Researcher: The target is a glutaredoxin from Bacilli: MENNILYYSDVCPDTKSFLNELNRLEVRFKSVNITESISNLKEFLAVRDNEAVFNDKKETNQVGIPVLVTEDKEYLFDGEQLRNKFDN

The starting nanobody, numbered sequentially along its chain, is: QVQLVESGGALVQPGGSLRLSCAASGFTIRGSAVRWYRQAPGKEREWVAGMVYGIPGGSYEDSVKGRFTISRDDARNTVYLQMNSLKPEDTAVYYCNVHNDKKYWGQGTQVTVSS

In silico complex, binder last:
């Protein structure tokens, strides 16, 4: 099964609370810091530019991070969505 | 043989400090998430703090934020929990957890905060 992927930046203010929930819920993931390299940014943009779930983010001038992309291709942007997916 | 062993639990007065250690043997913690949990009598085990590999800094449950600090020393294969400004509500058995392809648990160390 594919691993979950977190796209984030350490300069994004929402990252800390999102990481708290990921830790509490014991979610395993590969992390991609999109402000660390152009390669990482391009990886994220390939997702962002091809998924309609990001349309509202783009319309409101938001980057669309933090976001967890699950193995089954769900896009989770906040703690409530994380809890709905992973909390038993 | 794989093992996690917690130590440092003790009886302390309110306002005191303790440092818990969790030593891993038989596997490396490098590349793993590390976490502390606690379980008070009659309650379910609860997450306290954690670190994912590769992202600096710790994550904390709200009631311990600002008082507890998780850290890791991958070279020494050890996880720590520094606990400051201890309260009676912090009384529990504290468990270390290391998570890679599997979850590894220690046997716990007792922390008691009482005057």
């Amino acid at each position: 099964m594919e691993n979950n992927i977190l796209y984030y930046s350490d300069v994004c203010p929402d990252t800390k609370s999102f990481l708290n929930e990921l830790n509490r819920l014991e979610v395993r993931f590969k992390s991609v810091n999109i402000t660390e390299s152009i390669s990482n940014l391009k990886e994220f943009l390939a997702v962002r530019d091809n998924e309609a779930v990001f349309n509202d983010k783009k319309e409101t001038n938001q980057v669309g991070i933090p976001v967890l992309v699950t193995e089954d291709k769900e896009y989770l942007f906040d703690g409530e969505q994380l809890r709905n997916k992973f909390d038993n | 043989q794989v093992q996690l062993v917690e130590s440092g639990g003790a009886l302390v007065q309110p306002g005191g400090s303790l440092r818990l250690s969790c030593a891993a043997s038989g596997f490396t913690i490098r590349g793993s998430a590390v976490r502390w949990y606690r379980q008070a009598p009659g309650k379910e085990r609860e997450w306290v703090a954690g670190m994912v590999y590769g992202i600096p800094g710790g994550s904390y449950e709200d009631s311990v934020k600002g008082r507890f600090t998780i850290s890791r020393d991958d070279a020494r294969n050890t996880v720590y929990l520094q606990m400051n400004s201890l309260k009676p509500e912090d009384t529990a058995v504290y468990y270390c957890n290391v998570h890679n392809d599997k979850k590894y648990w220690g046997q716990g160390t007792q922390v008691t905060v009482s005057s």

Modeller: All structures and binding outcomes here are computed predictions, not measurements.

Researcher: If the starting nanobody acquires p.Gly50Gln/p.Ser59Thr in CDR2, which way does binding move?

Modeller: Sharply downward, the prediction says. Originally, binder Gly50 grazes target Asn23, while binder Ser59 hydrogen-bonds to target Asn20 and rests against both asparagines. The variant cannot be placed reliably, and this round does not separate the substitutions.

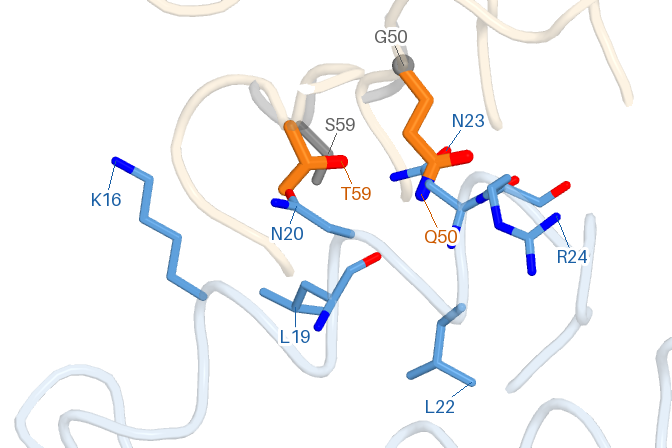
p.Gly50Gln/p.Ser59Thr laid onto the earlier pose, with old side chains gray, new ones orange, and target residues including Asn20 and Asn23 blue. The close-ups each come from a single predicted structure, whose polar contacts are dashed; some don't hold up in repeat predictions, and the text doesn't count them.

Researcher: Does p.Val52Gln in CDR2 reduce the binder's hold?

Modeller: Yes, the predicted hold weakens. Valine lies against target Phe29. Glutamine keeps that contact and hydrogen-bonds to target Asn23, but binder Arg35 loses its bond to that side chain, suggesting competition for one partner.

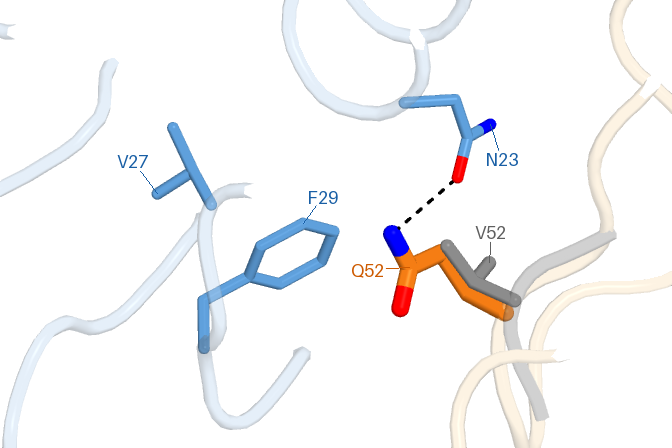
p.Val52Gln with target Asn23, Val27 and Phe29.

Researcher: Does p.Ile55Val, also in CDR2, compromise recognition?

Modeller: Yes, modelled recognition suffers. Isoleucine sits against target Tyr8, Leu19 and Ser31, whereas valine misses Ser31 and probably fills the patch less well. Binder His99 also loses contact with target Glu26.

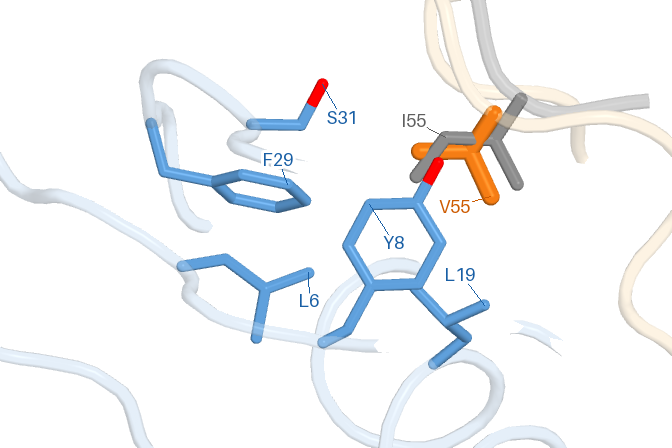
p.Ile55Val with target Tyr8, Leu19 and Ser31.

Researcher: What is the expected outcome of p.Arg35Lys in CDR1?

Modeller: Probably much diminished binding. Arginine hydrogen-bonds to the backbone and side chain of target Asn23 and leans on target Glu26. With lysine, no dependable binding mode emerges. The charge is retained, so arginine's reach and branched hydrogen-bonding group seem to matter.

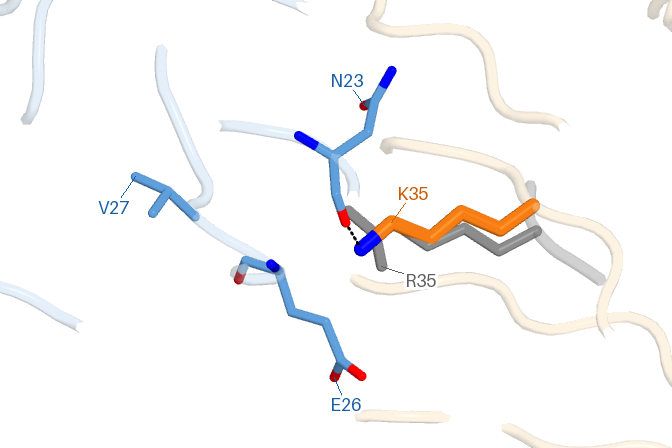
p.Arg35Lys with target Asn23, Glu26 and Val27.

Researcher: Quick check on p.Gly50Lys/p.Met51Gln in CDR2: gain, loss, or wash?

Modeller: A large predicted loss. Both original residues only brush target Asn23, and the variant's placement is too uncertain for contacts to explain it.

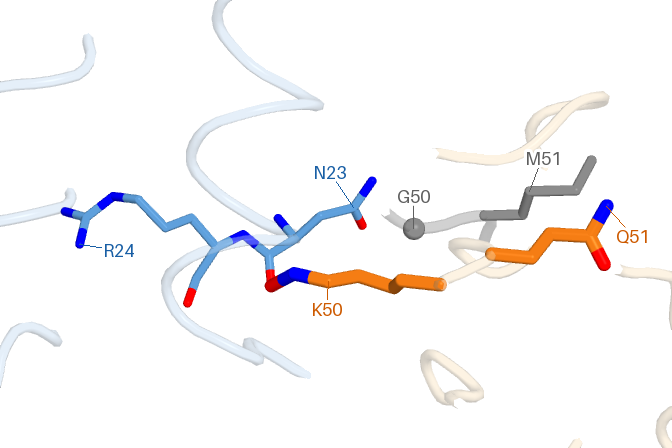
p.Gly50Lys/p.Met51Gln with target Asn23 and Arg24.

Researcher: Would one anticipate p.Gly50Gln alone to bind less well than the running best?

Modeller: Yes, far weaker binding is anticipated, with no trustworthy complex. This substitution is damaging even with binder Ser59 intact, perhaps because glycine's spot beside target Asn23 has no room for a side chain.

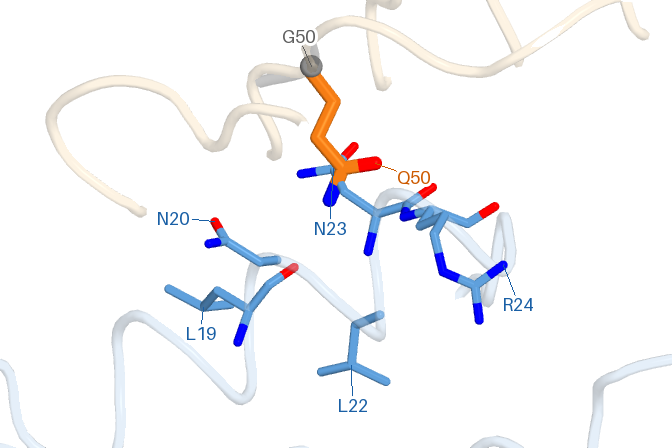
p.Gly50Gln laid onto the earlier pose, with target Asn20, Asn23 and Arg24.

Researcher: If the running best acquires p.Gly50Thr instead, where does binding go?

Modeller: Steeply downward in the prediction. Glycine's light touch on target Asn23 again gives way to an uncertain placement. Threonine is shorter than glutamine but branches beside the backbone, where space may be tight.

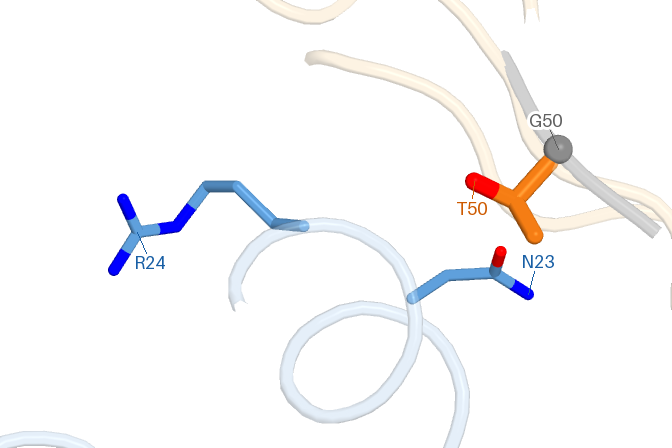
p.Gly50Thr laid onto the earlier pose, with target Asn23 and Arg24.

Researcher: Does p.Arg30Ser/p.Val52Asp, spanning CDR1 and CDR2, loosen the hold?

Modeller: Yes, the computed hold is greatly reduced, with no credible arrangement. Binder Arg30 has no lasting target contact, so suspicion falls on putting a charge against target Phe29's hydrophobic ring, though neither substitution is isolated.

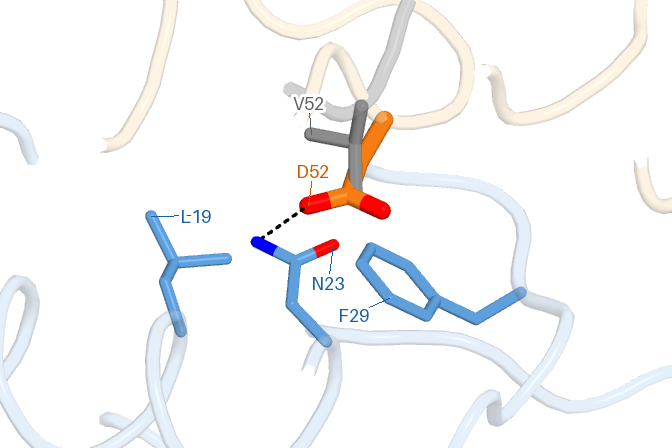
p.Val52Asp with target Leu19, Asn23 and Phe29.

Researcher: Does p.Ile55Phe compromise recognition?

Modeller: Yes, severely, as modelled. Phenylalanine meets the same target residues as isoleucine, Tyr8, Leu19 and Ser31, while contacts around target Asn23 reshuffle. Those contacts do not explain so large a drop, though the rigid ring may fit poorly.

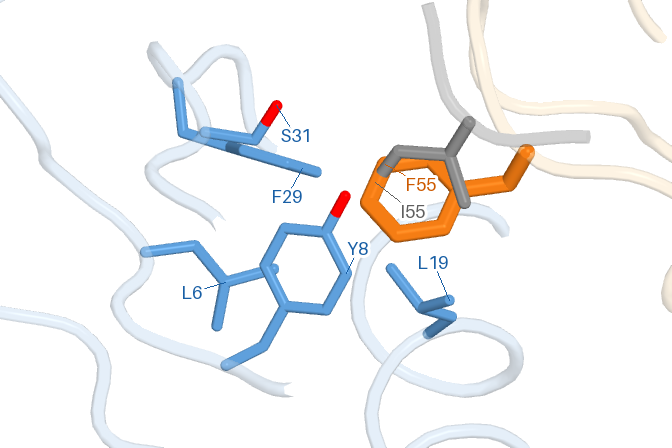
p.Ile55Phe with target Tyr8, Leu19 and Ser31.

Researcher: What is expected from p.Gly50Thr/p.Asp101Tyr, which also alters CDR3?

Modeller: Probably much weaker binding, with no reliable placement. Tyrosine cannot keep aspartate's salt bridge to target Arg28, but p.Gly50Thr is already very damaging alone, so tyrosine's share is unknown.

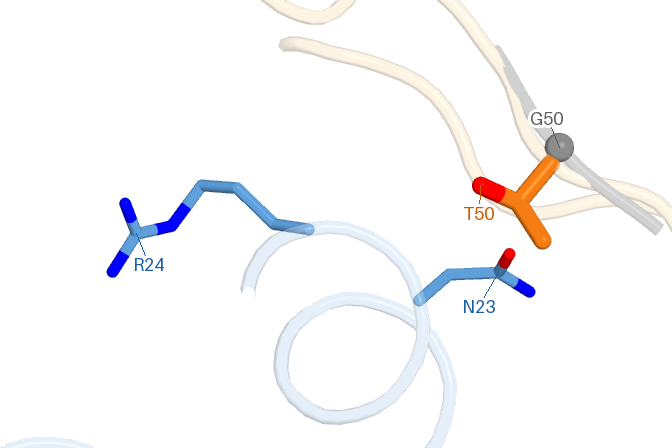
p.Gly50Thr laid onto the earlier pose, beside target Asn23 and Arg24.

Researcher: And p.His99Arg/p.Asp101Ser in CDR3: gain, loss, or wash?

Modeller: A predicted loss. Histidine rests against target Glu26 and Arg28, whereas arginine brings a like charge near Arg28. Serine only skims that residue, giving up aspartate's salt bridge. Repulsion and lost attraction could both contribute.

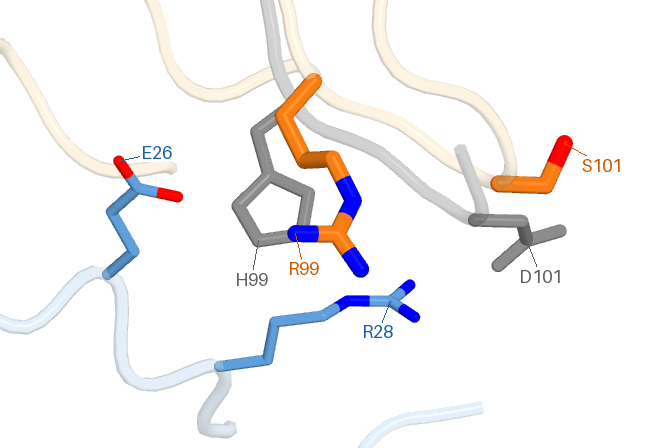
p.His99Arg/p.Asp101Ser with target Glu26 and Arg28.

Researcher: Would one anticipate weaker binding from p.Ala33Asp/p.Asp101Glu, in CDR1 and CDR3?

Modeller: No, better binding is anticipated, and both substitutions enter the running best. Binder Ala33 has no stable contact, but Asp33 forms a salt bridge with target Arg28, while binder Glu101 lets that bridge go. The backbone hydrogen bond to Arg28 passes from binder Asn100 to Gly31, and binder Trp47 gains a hydrogen bond to target Asn23. CDR1 may be better placed to hold Arg28, although neither substitution can take sole credit.

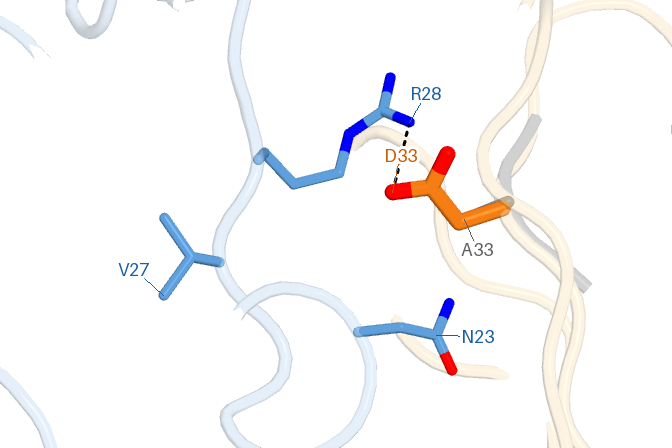
p.Ala33Asp with target Asn23, Val27 and Arg28.

Researcher: If this new running best acquires p.Gly50Asp, which way does binding move?

Modeller: Far downward, by prediction, with no dependable complex. Where glycine just reaches target Asn23, aspartate presumably adds crowding and a charge that is costly to bury.

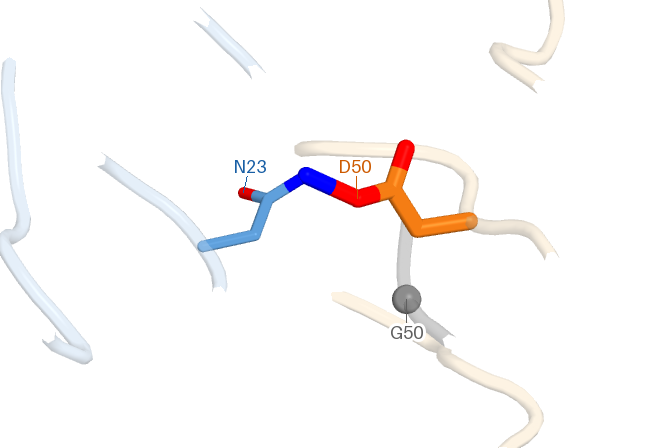
p.Gly50Asp with target Asn23.

Researcher: Does p.Arg35Ile reduce the hold?

Modeller: Yes, the predicted hold is far weaker. Arginine's contacts with target Asn23 and Glu26 disappear, and the binder sits differently, with isoleucine grazing target Leu41 and Leu45. A hydrocarbon side chain cannot supply the hydrogen bonding that seems to anchor the original orientation.

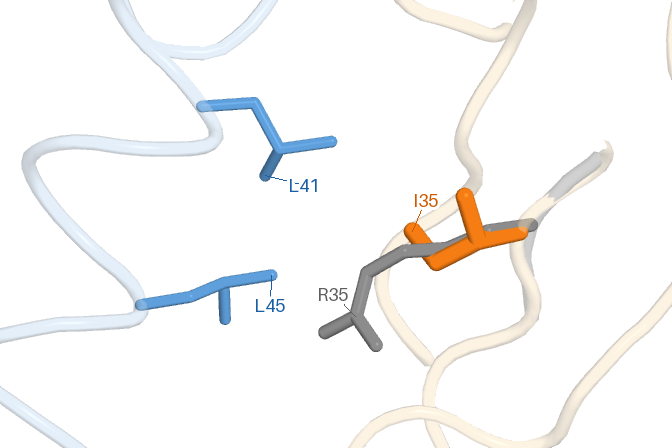
p.Arg35Ile with target Leu41 and Leu45, the old binder laid onto the new pose.

Researcher: Does p.Ser59Arg compromise recognition?

Modeller: No, modelled recognition is about the same, and the running best keeps serine. Arginine gives up the hydrogen bond to target Asn20 but lies against both Leu19 and Asn20, so the added packing may compensate.

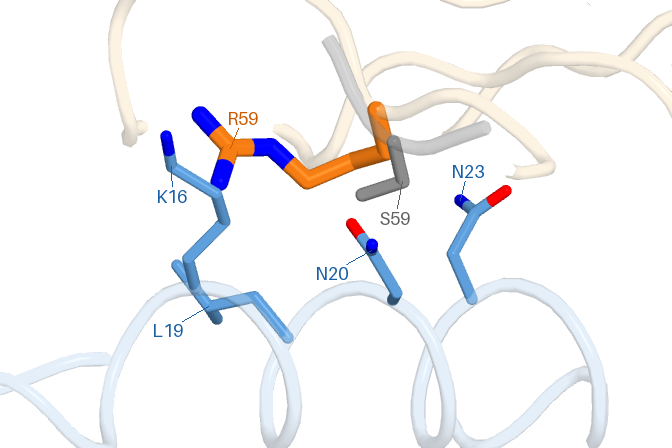
p.Ser59Arg with target Lys16, Leu19, Asn20 and Asn23.

Researcher: What is the expected outcome of p.Val52Ser?

Modeller: Probably improved binding, and it joins the running best. Serine keeps valine's contact with target Phe29 and adds a hydrogen bond to target Asn23. Binder Gly54 gains a backbone hydrogen bond to target Ser31, while binder Ile55 trades Ser31 for Phe29. Unlike glutamine, serine may be small enough to share Asn23 with binder Arg35.

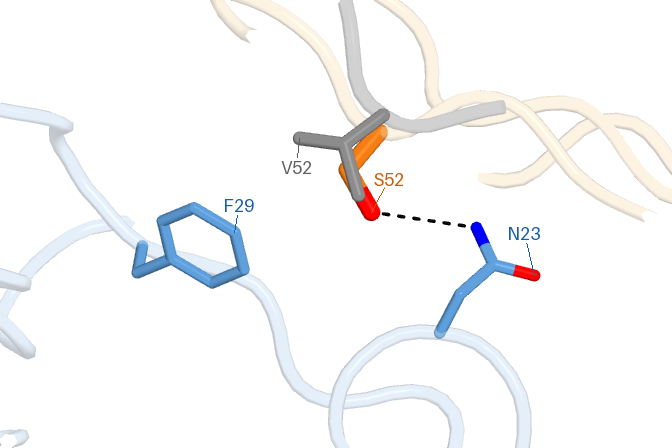
p.Val52Ser with target Asn23 and Phe29.

Researcher: Quick check on p.Gly31Trp/p.Lys103His, in CDR1 and CDR3: gain, loss, or wash?

Modeller: A predicted wash, so neither is kept. Tryptophan preserves glycine's hydrogen bond to target Arg28, which needs only the binder's backbone. Histidine still rests on target Glu26, replacing lysine's salt bridge with a hydrogen bond.

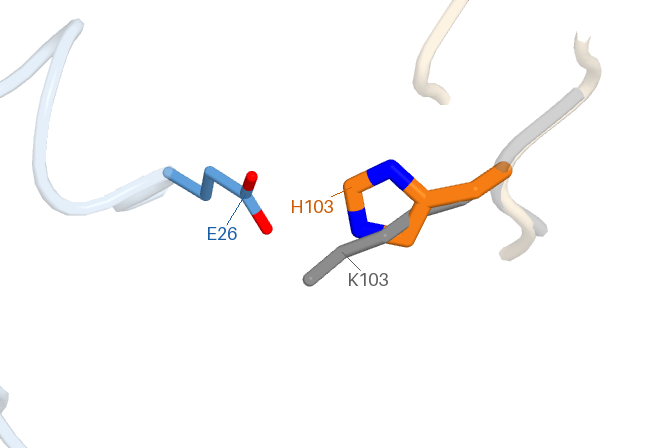
p.Lys103His with target Glu26.

Researcher: Would one anticipate p.Gly50Ala to bind less well than the running best?

Modeller: Yes, much weaker binding is anticipated. Alanine presses on target Asn23, which glycine only brushes, and binder Arg35 loses its hydrogen bonds and packing there. Binder Ser59 gains a bond to Asn23, apparently too little compensation. Even a methyl group seems to disrupt this network.

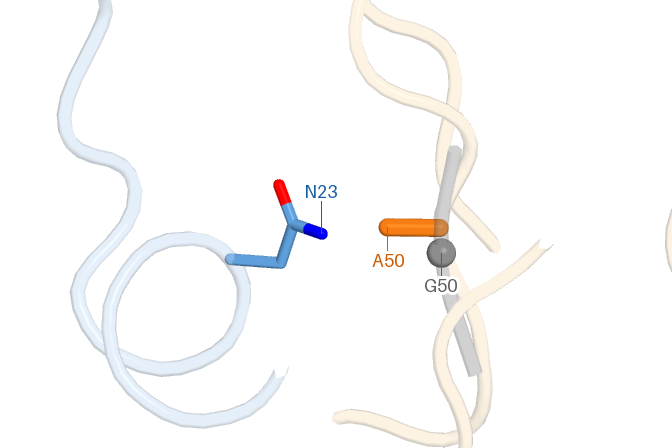
p.Gly50Ala with target Asn23.

Researcher: If the running best acquires p.Ser52Tyr/p.Ile55Trp, where does binding go?

Modeller: Sharply downward in the prediction, with no convincing placement. Serine's bond to target Asn23 and isoleucine's fit against target Tyr8, Leu19 and Phe29 probably cannot survive such bulky replacements, though either substitution could be responsible.

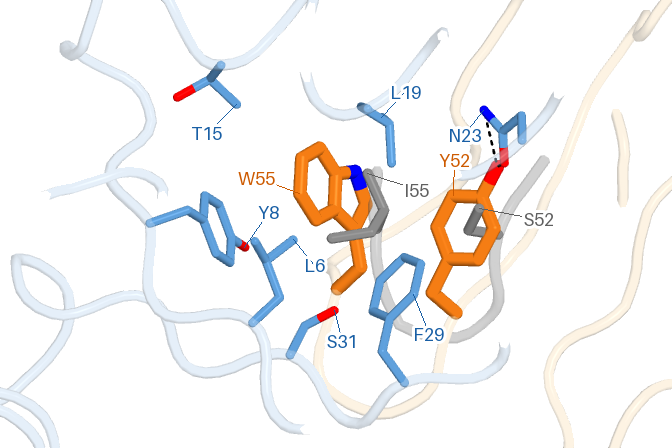
p.Ser52Tyr/p.Ile55Trp with target Tyr8, Leu19, Asn23 and Phe29.

Researcher: Which design is best overall?

Modeller: The one carrying p.Ala33Asp/p.Val52Ser/p.Asp101Glu, predicted to bind far better than the start, with a confidently modelled interface: QVQLVESGGALVQPGGSLRLSCAASGFTIRGSDVRWYRQAPGKEREWVAGMSYGIPGGSYEDSVKGRFTISRDDARNTVYLQMNSLKPEDTAVYYCNVHNEKKYWGQGTQVTVSS

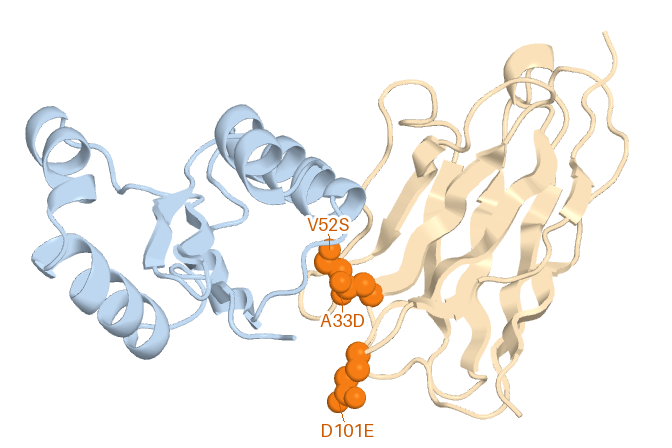
The final complex, with the target pale blue, the binder pale orange, and side chains differing from the start as orange spheres.

Researcher: What does this target want from a binder?

Modeller: The predictions favor a hydrogen-bond network around target Asn23, supplied by binder Arg35, framework Trp47 and a small polar Ser52, with Gly50 apparently leaving the necessary room. They favor a medium-sized hydrophobic side chain, binder Ile55, against target Tyr8, Leu19 and Phe29.

They also favor complementary partners for the charges. Target Arg28 takes binder Asp33 and backbone bonds from Gly31 and His99, while target Glu26 takes binder Lys103 and framework Tyr37. Binder positions 31, 59 and 103 appear more tolerant.

On the binder, the predictions argue against any side chain at 50, replacing Arg35, shrinking or enlarging Ile55, and glutamine at 52. Less certainly, since the evidence comes from paired substitutions, they disfavor acidic or aromatic residues at 52 and a positive charge at 99.